Tuning an antibody against a virulence factor domain-containing protein

The surface this antibody covers spans helices, a short loop and several strands, mixing exposed hydrophobic side chains with acidic residues and glutamines. It belongs to a virulence factor domain-containing protein from the Terrabacteria group.

Target sequence: MAQARIMYWKEIPVQVQARDDQGVVSRQLDERFQQGVDAISMLDGSAGSEDYLDAWEWGAFSESDGSAEDSADALAERINSGFPSDFVAKIRDLHRDGRRDPKPGAVDHWIEGG

Starting antibody Fv: VH: QVQLQESGPGLVKPSETLSLTCTVSGFSVSTSAWHWVRQAPGKGLEWLGVIFPNGKTHYNTPFTSRLTISVDTSKNQFSLKLSSVTAADTAVYYCAREVIIGLEHWGQGTLVTVSS VL: EIVLTQSPDFQSVTPKEKVTITCRASQSSKNFLHWYQQKPDQSPKLLIKHADLRQSGIPSRFSGSGSGTDFTLTINSLEAEDAATYYCQQTRSFTWTFGQGTKLEIK

A model of the two together, with the target as the first chain:
């Protein structure tokens, strides 16, 4: 039995972490998520501000089956493969419409599969 | 793959302006945050400052009156100017790219000596 | 400004032994503390991001831990190629800062 959590920049996942009685395992997500942070931070004006630095935060731990290694790998794969390929455009549209919620977990429901 | 290359004069006279350029290959200079770090001979790493894609900068406190970091998108370069140099500014200067708040890509460094 | 103090400044170590380097922050850095390795005449190399995320291509004998103000870098079963100077860096707030460095030499 392990616990897993996601690190976000605002609503964009960037890293996963899982822990069990044997230790802690972390996995960085695919480069497209980092590229998304870069793009959205320019769009919303946070690039170069304290808002940019303050926005890196962990979401809550959740229970998961298996070892910490299995949990981190499974969560990373689910996000890497299931998060929309056009998530930057979707966030951009929400932002321009005034409907964006720039917080951890706000767009996790976009993840397919699981 | 991203490659960074520092260039500029290796010798600068006291009171003059130290000017360095970092040439970026494999990535657009306009879509990332770019840093300068230096290291005096036999000493540790000293963060100098950063420029963000929107042009905003942050400089290490002792350098705020002397340091300018800028971007030249037409040459895919960013640069450092440090005015009024003294022997204390003799160091190896590194340019670096920020990736998810860490400095993952570094140039090879260039030694600048401040001497008459 | 967050000041980072590393310990020890210097250590002469035997191959195959475990090495622990500490970094203490003057204010909480949460988990925004990173570790770099620098070999003589080379650029720094990022080893670990966010206290415990080992970077791609970094040997598993390197690990990091800690949060807040107290952080450690551990090298399990030191190898000769690990002789280098190690720096911690915080990115919790501007100005970004490095620790003073820890030099490891092989006995």
């Amino acid at each position: 039995m392990a616990q897993a959590r996601i690190m976000y920049w605002k609503e964009i996942p960037v890293q996963v972490q899982a822990r069990d009685d044997q230790g802690v395992v972390s996995r960085q997500l695919d480069e497209r998520f980092q590229q998304g942070v870069d793009a959205i931070s320019m769009l919303d004006g946070s690039a170069g501000s304290e808002d940019y630095l303050d926005a890196w935060e962990w979401g809550a731990f959740s229970e998961s089956d298996g070892s910490a290694e299995d949990s981190a790998d499974a969560l990373a794969e689910r996000i890497n493969s299931g998060f929309p390929s056009d998530f930057v455009a979707k966030i951009r549209d929400l932002h321009r419409d005034g409907r964006r919620d720039p917080k951890p977990g706000a767009v996790d429901h976009w993840i397919e599969g699981g | 793959q991203v490659q960074l290359q520092e260039s500029g004069p290796g010798l600068v006279k006291p009171s003059e302006t130290l000017s360095l350029t970092c040439t970026v290959s494999g990535f657009s200079v306009s879509t990332s945050a770019w840093h300068w770090v230096r290291q005096a001979p036999g000493k540790g790493l000293e963060w100098l400052g950063v420029i963000f894609p929107n042009g905003k900068t942050h400089y290490n406190t002792p350098f705020t009156s002397r340091l300018t970091i800028s971007v030249d998108t037409s040459k895919n370069q960013f640069s450092l100017k440090l005015s009024s140099v003294t022997a204390a500014d003799t160091a190896v200067y590194y340019c670096a790219r920020e990736v998810i708040i860490g400095l993952e890509h570094w140039g090879q460094g260039t030694l600048v000596t401040v001497s008459s | 400004e967050i000041v980072l103090t590393q310990s020890p400044d210097f250590q002469s170590v035997t191959p195959k032994e475990k090495v622990t380097i500490t970094c203490r922050a003057s204010q909480s850095s949460k988990n925004f503390l990173h570790w770099y390795q620098q070999k003589p005449d080379q650029s720094p190399k990022l080893l670990i991001k966010h206290a415990d995320l080992r970077q791609s291509g970094i040997p598993s004998r390197f690990s990091g831990s800690g949060s807040g103000t107290d952080f450690t870098l551990t090298i399990n079963s030191l190898e000769a190629e690990d002789a280098a100077t190690y720096y911690c860096q915080q990115t919790r707030s501007f100005t970004w800062t490095f620790g003073q460095g820890t030099k490891l030499e092989i006995k």

Antibody residues are labelled VH or VL and numbered sequentially along each chain; residues without a chain label belong to the target. Both the structures and the effect of each swap on binding are computed, not measured. Each design builds on the best design so far and is compared with it.

1. Problem: Is VH F52W predicted to strengthen or weaken binding? Solution: It is predicted to strengthen it greatly, and the swap is kept. In CDR-H2, phenylalanine rests against target A47, G48 and Y52. Tryptophan holds all three and reaches M42, so its larger ring probably fills this patch better. Elsewhere, the backbone of VL F94 gains a hydrogen bond to E50.

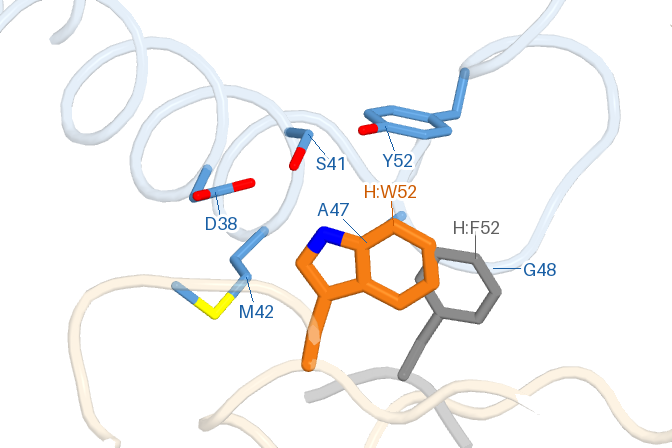
VH F52W, with the old side chain gray, the new one orange, and target residues including M42, A47, G48 and Y52 blue. These views use one predicted model apiece and draw its polar contacts as dashes; the text counts only contacts that most of the models share.

2. Problem: How would VL F94L change engagement with the target? Solution: Predicted engagement falls sharply, so phenylalanine stays. Leucine at this CDR-L3 position still touches S49, E50 and L53, but the backbone hydrogen bond to E50 disappears, as does the bond from VH H58 to G48. The ring may help seat both chains against the target.

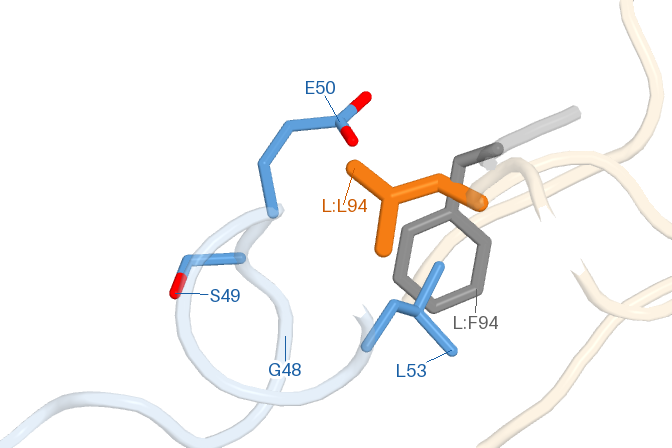
VL F94L beside target S49, E50 and L53.

3. Problem: Is VL L53S worth synthesizing for tighter binding? Solution: Likely yes; predicted binding improves, and the swap carries forward. In CDR-L2, leucine leans on W58. Serine instead hydrogen-bonds to Q17 and S26, while VL D52 also picks up Q17. A small hydroxyl seems to suit these polar strand residues.

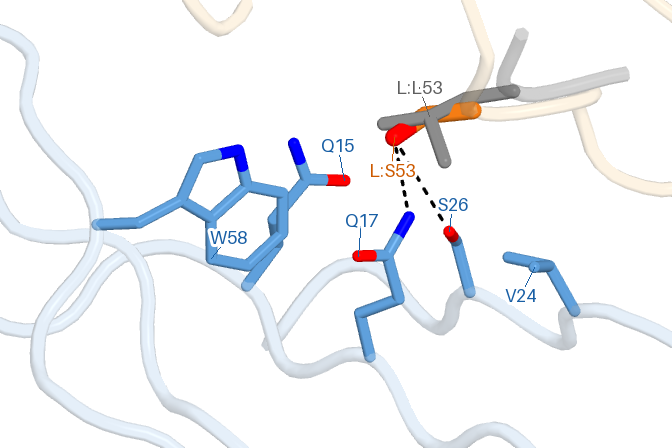
VL L53S with target Q17, S26 and W58.

4. Problem: Is VL H50Y predicted to strengthen or weaken binding? Solution: Neither; predicted binding stays about the same, and histidine remains. Both rings lie against M7 from CDR-L2, and tyrosine's hydroxyl finds no new partner.

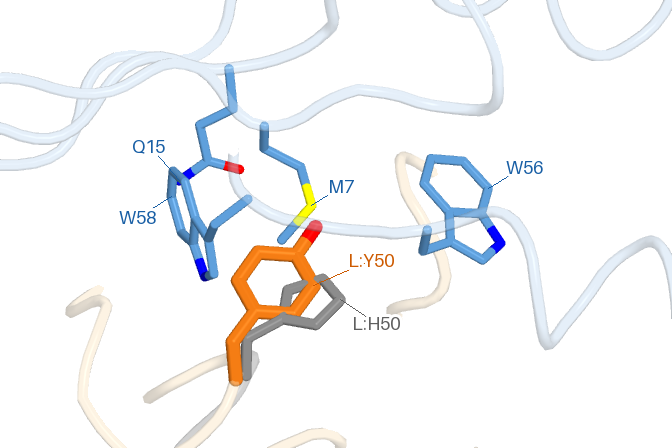
VL H50Y near target M7, Q15, W56 and W58.

5. Problem: How would VH I101L/VL F32M change engagement? Solution: Modelled engagement strengthens, and both swaps are kept. In CDR-H3, leucine touches Y52 and W56, as isoleucine does. In CDR-L1, methionine trades phenylalanine's contact with W56 for target L53. VH W52 gains a hydrogen bond to D38, while VL S53 loses its bond to Q17. The hydrophobic fit may be better, but neither swap can be credited alone.

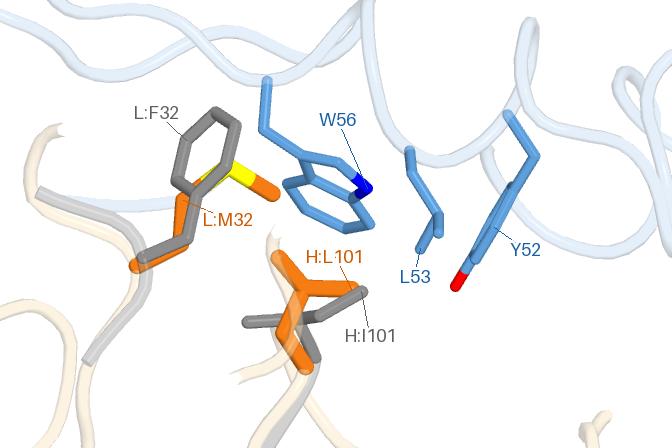
VH I101L/VL F32M around target Y52, L53 and W56.

6. Problem: Is VH W52F/VL F94L worth making for tighter binding? Solution: No; it is predicted to bind worse and is dropped. The smaller VH ring keeps A47 and G48 but gives up D38, M42 and Y52, and the VL leucine again lacks the backbone bond to E50. Given designs 1 and 2, both swaps probably contribute.

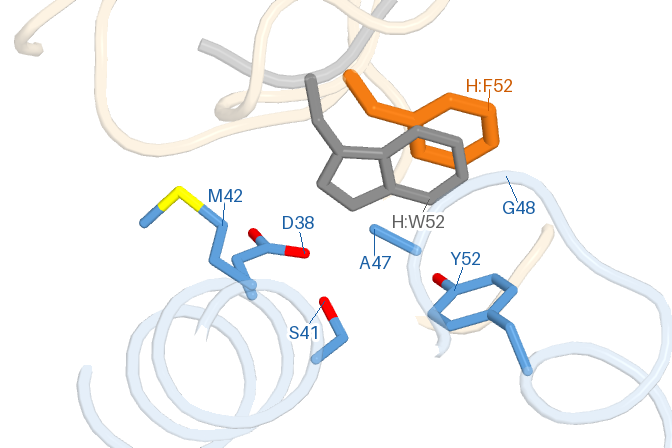
VH W52F facing target D38, M42, A47, G48 and Y52.

7. Problem: Should VH L101A/VL Q55H strengthen or weaken binding? Solution: Neither; computed binding is about level, so the pair is not adopted. Alanine keeps W56 but loses Y52, while VL M32 and VL H50 move onto W56, perhaps compensating. In CDR-L2, histidine only grazes Q28, like glutamine. The bond from VH W52 to D38 also goes, suggesting it is dispensable.

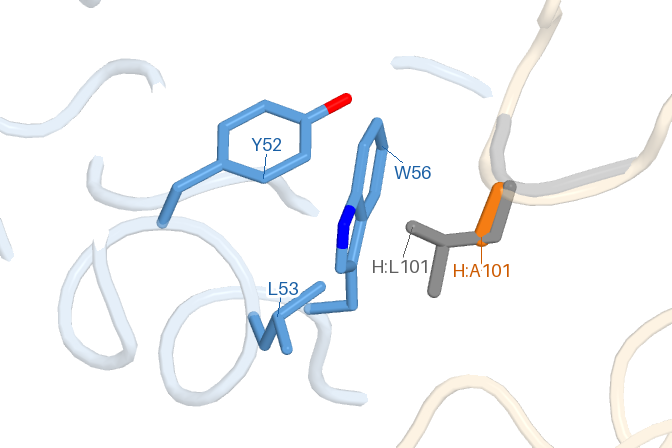
VH L101A beside target Y52, L53 and W56.

8. Problem: How would VL F94L alone change engagement in the best design so far? Solution: Predicted engagement weakens, and phenylalanine stays. Leucine retains S49 and L53 and touches E50, but the backbone hydrogen bond is lost. VH W52 also parts from D38 and M42. As in design 2, the effect seems to spread across chains.

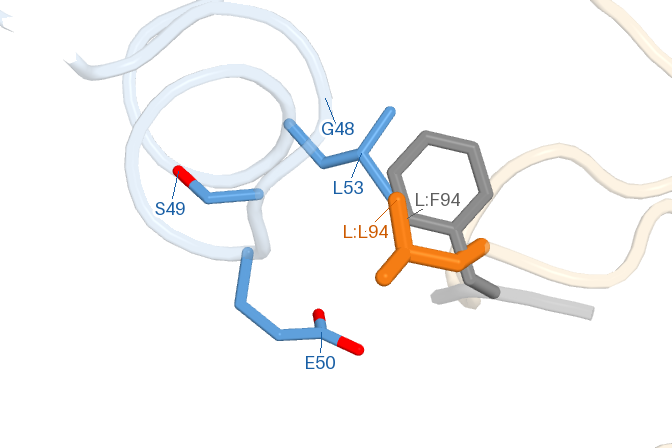
VL F94L against target G48, S49, E50 and L53.

9. Problem: Is VL M32I/F94R worth synthesizing for tighter binding? Solution: No; it is expected to bind worse and is set aside. Isoleucine hardly reaches target L53, where methionine sits. Arginine keeps phenylalanine's neighbours and hydrogen-bonds to the G48 backbone, yet loses the backbone bond to E50 and forms no salt bridge with it. Either swap could be responsible.

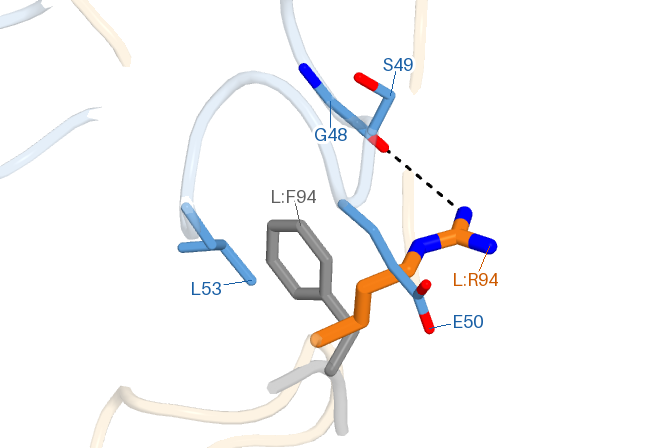
VL F94R near target G48, S49, E50 and L53.

10. Problem: Is VH T31R/VL T91N predicted to strengthen or weaken binding? Solution: It is predicted to weaken it greatly, so neither swap is kept. In CDR-H1, arginine turns threonine's contact with Q35 into a hydrogen bond. In CDR-L3, threonine and asparagine both merely brush target L53. These local changes do not explain the drop, though VH W52 losing D38, M42 and A47 might.

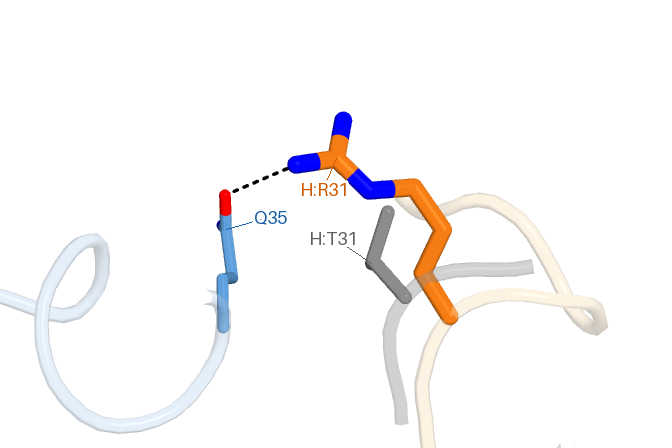
VH T31R next to target Q35.

11. Problem: How would VL M32V/R92F change engagement? Solution: Modelled engagement weakens, and the pair is dropped. Valine loses methionine's hold on target L53 and finds no lasting replacement. In CDR-L3, phenylalanine removes arginine's salt bridge to D54 and only skims L53. Lost packing and lost charge pairing are both plausible causes.

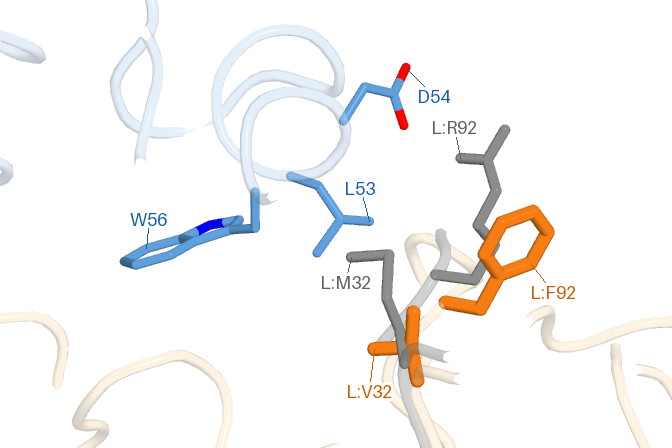
VL M32V/R92F with target L53, D54 and W56.

12. Problem: Is VH N54H/VL T91V worth making for tighter binding? Solution: Probably not; predicted binding looks unchanged, and neither swap carries forward. Histidine in CDR-H2 rests on M42 as asparagine does, and valine, like threonine, scarcely meets target L53. CDR-H3 gains contacts with Q15 and L53, while VH W52 loses its bond to D38.

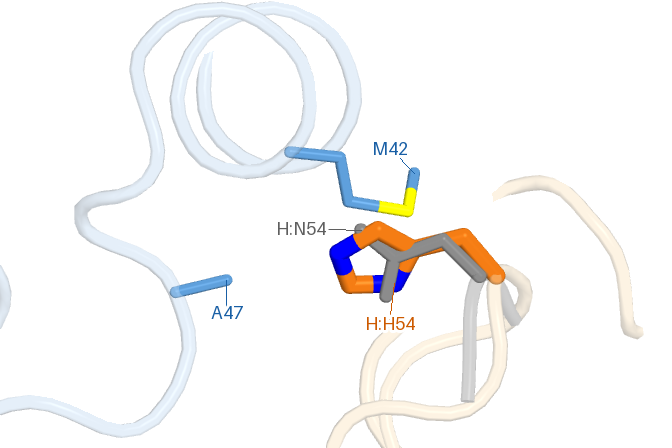
VH N54H beside target M42 and A47.

13. Problem: Should VH W52K/VL S53Q strengthen or weaken binding? Solution: It is predicted to weaken it severely and is discarded. Lysine puts a flexible, charged chain where tryptophan covers M42, A47, G48 and Y52, and glutamine replaces the serine bonded to S26. The complex cannot be modelled reliably, so the new contacts are unknown. Losing the ring is a reasonable suspect.

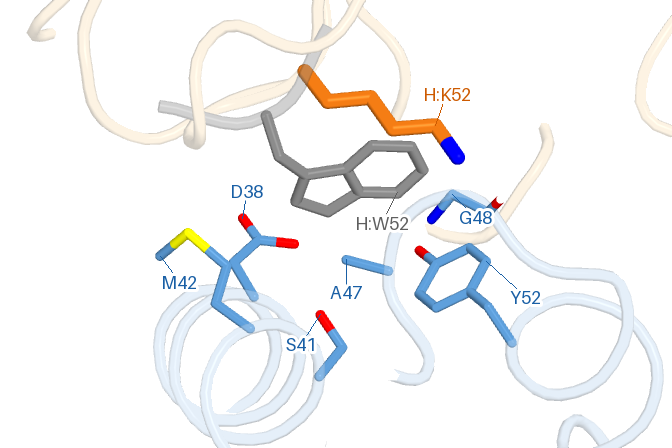
VH W52K with target D38, M42, A47, G48 and Y52.

14. Problem: How would VL S93R change engagement? Solution: Predicted engagement is essentially unchanged, so serine stays. This CDR-L3 serine is only marginally in contact with E50 and L53, whereas arginine forms salt bridges to E50 and D54. The cost of shedding water and immobilizing a long side chain may cancel that attraction.

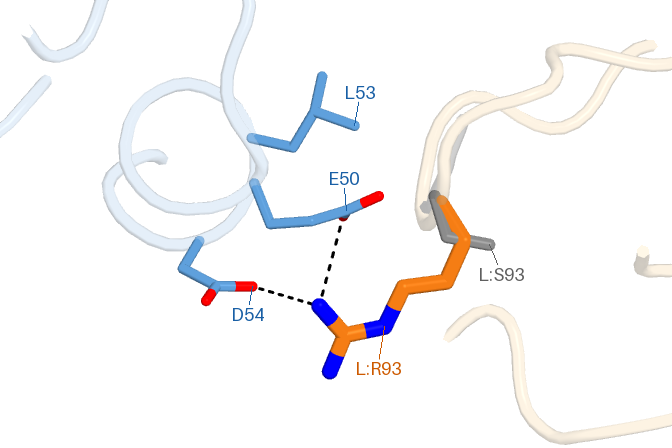
VL S93R near target E50, L53 and D54.

15. Problem: Is VH N54L/VL S53Y worth synthesizing for tighter binding? Solution: No; it is predicted to bind far worse and is rejected. Leucine keeps asparagine's contact with M42. Tyrosine gives up serine's hydrogen bond to S26, lying across S26 and R27 and bonding to the Q28 backbone, while VH E104 loses its bond to Q28. Bulk may disturb this polar patch, though the swaps are not tested separately.

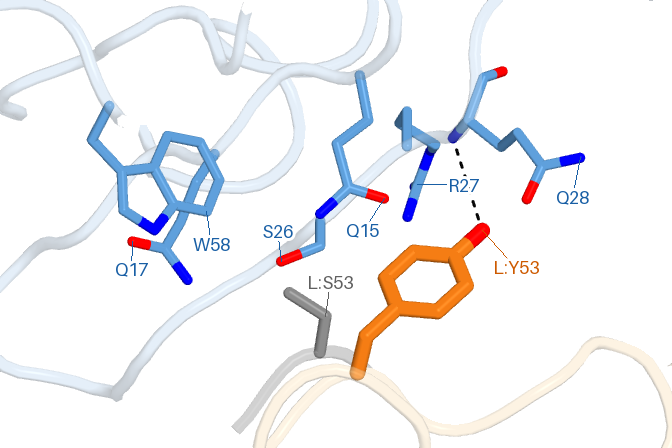
VL S53Y alongside target Q17, S26, R27 and Q28.

The best overall is design 5, carrying VH F52W/I101L and VL F32M/L53S. It is predicted to bind far better than the starting antibody, with a confidently modelled interface.

Final sequence: VH: QVQLQESGPGLVKPSETLSLTCTVSGFSVSTSAWHWVRQAPGKGLEWLGVIWPNGKTHYNTPFTSRLTISVDTSKNQFSLKLSSVTAADTAVYYCAREVILGLEHWGQGTLVTVSS VL: EIVLTQSPDFQSVTPKEKVTITCRASQSSKNMLHWYQQKPDQSPKLLIKHADSRQSGIPSRFSGSGSGTDFTLTINSLEAEDAATYYCQQTRSFTWTFGQGTKLEIK

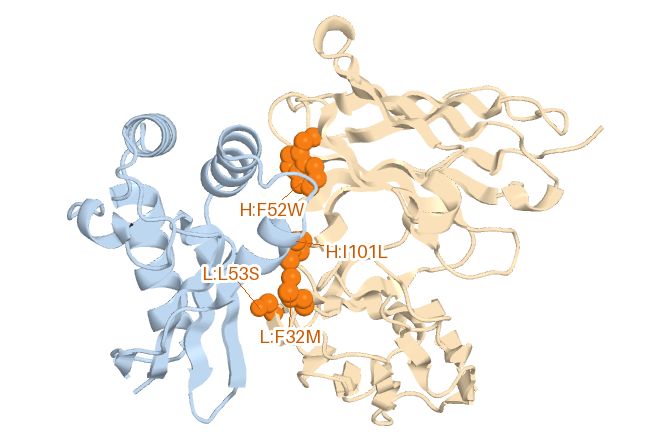
The whole final complex, with the target pale blue, the antibody pale orange and side chains that differ from the start as orange spheres.

So what does this target want? The predictions favor aromatic rings around its short loop: tryptophan at VH 52, spanning M42, A47, G48 and Y52, and phenylalanine at VL 94, against S49 and L53 with its backbone bonded to E50. On the strands, they favor a small polar serine at VL 53, facing S26. Single swaps support all three choices.

With less certainty, since the evidence comes from paired swaps, they favor methionine at VL 32 against target L53 and arginine at VL 92 opposite D54. Leucine at VH 101 covers Y52 and W56, though a smaller nonpolar residue appears tolerable.

The predictions argue against leucine at VL 94, shrinking or charging VH 52, bulk at VL 53, and the VH T31R/VL T91N pair. Extra salt bridges and hydrogen bonds bring no automatic gain, so the favored approach is to keep both rings seated first.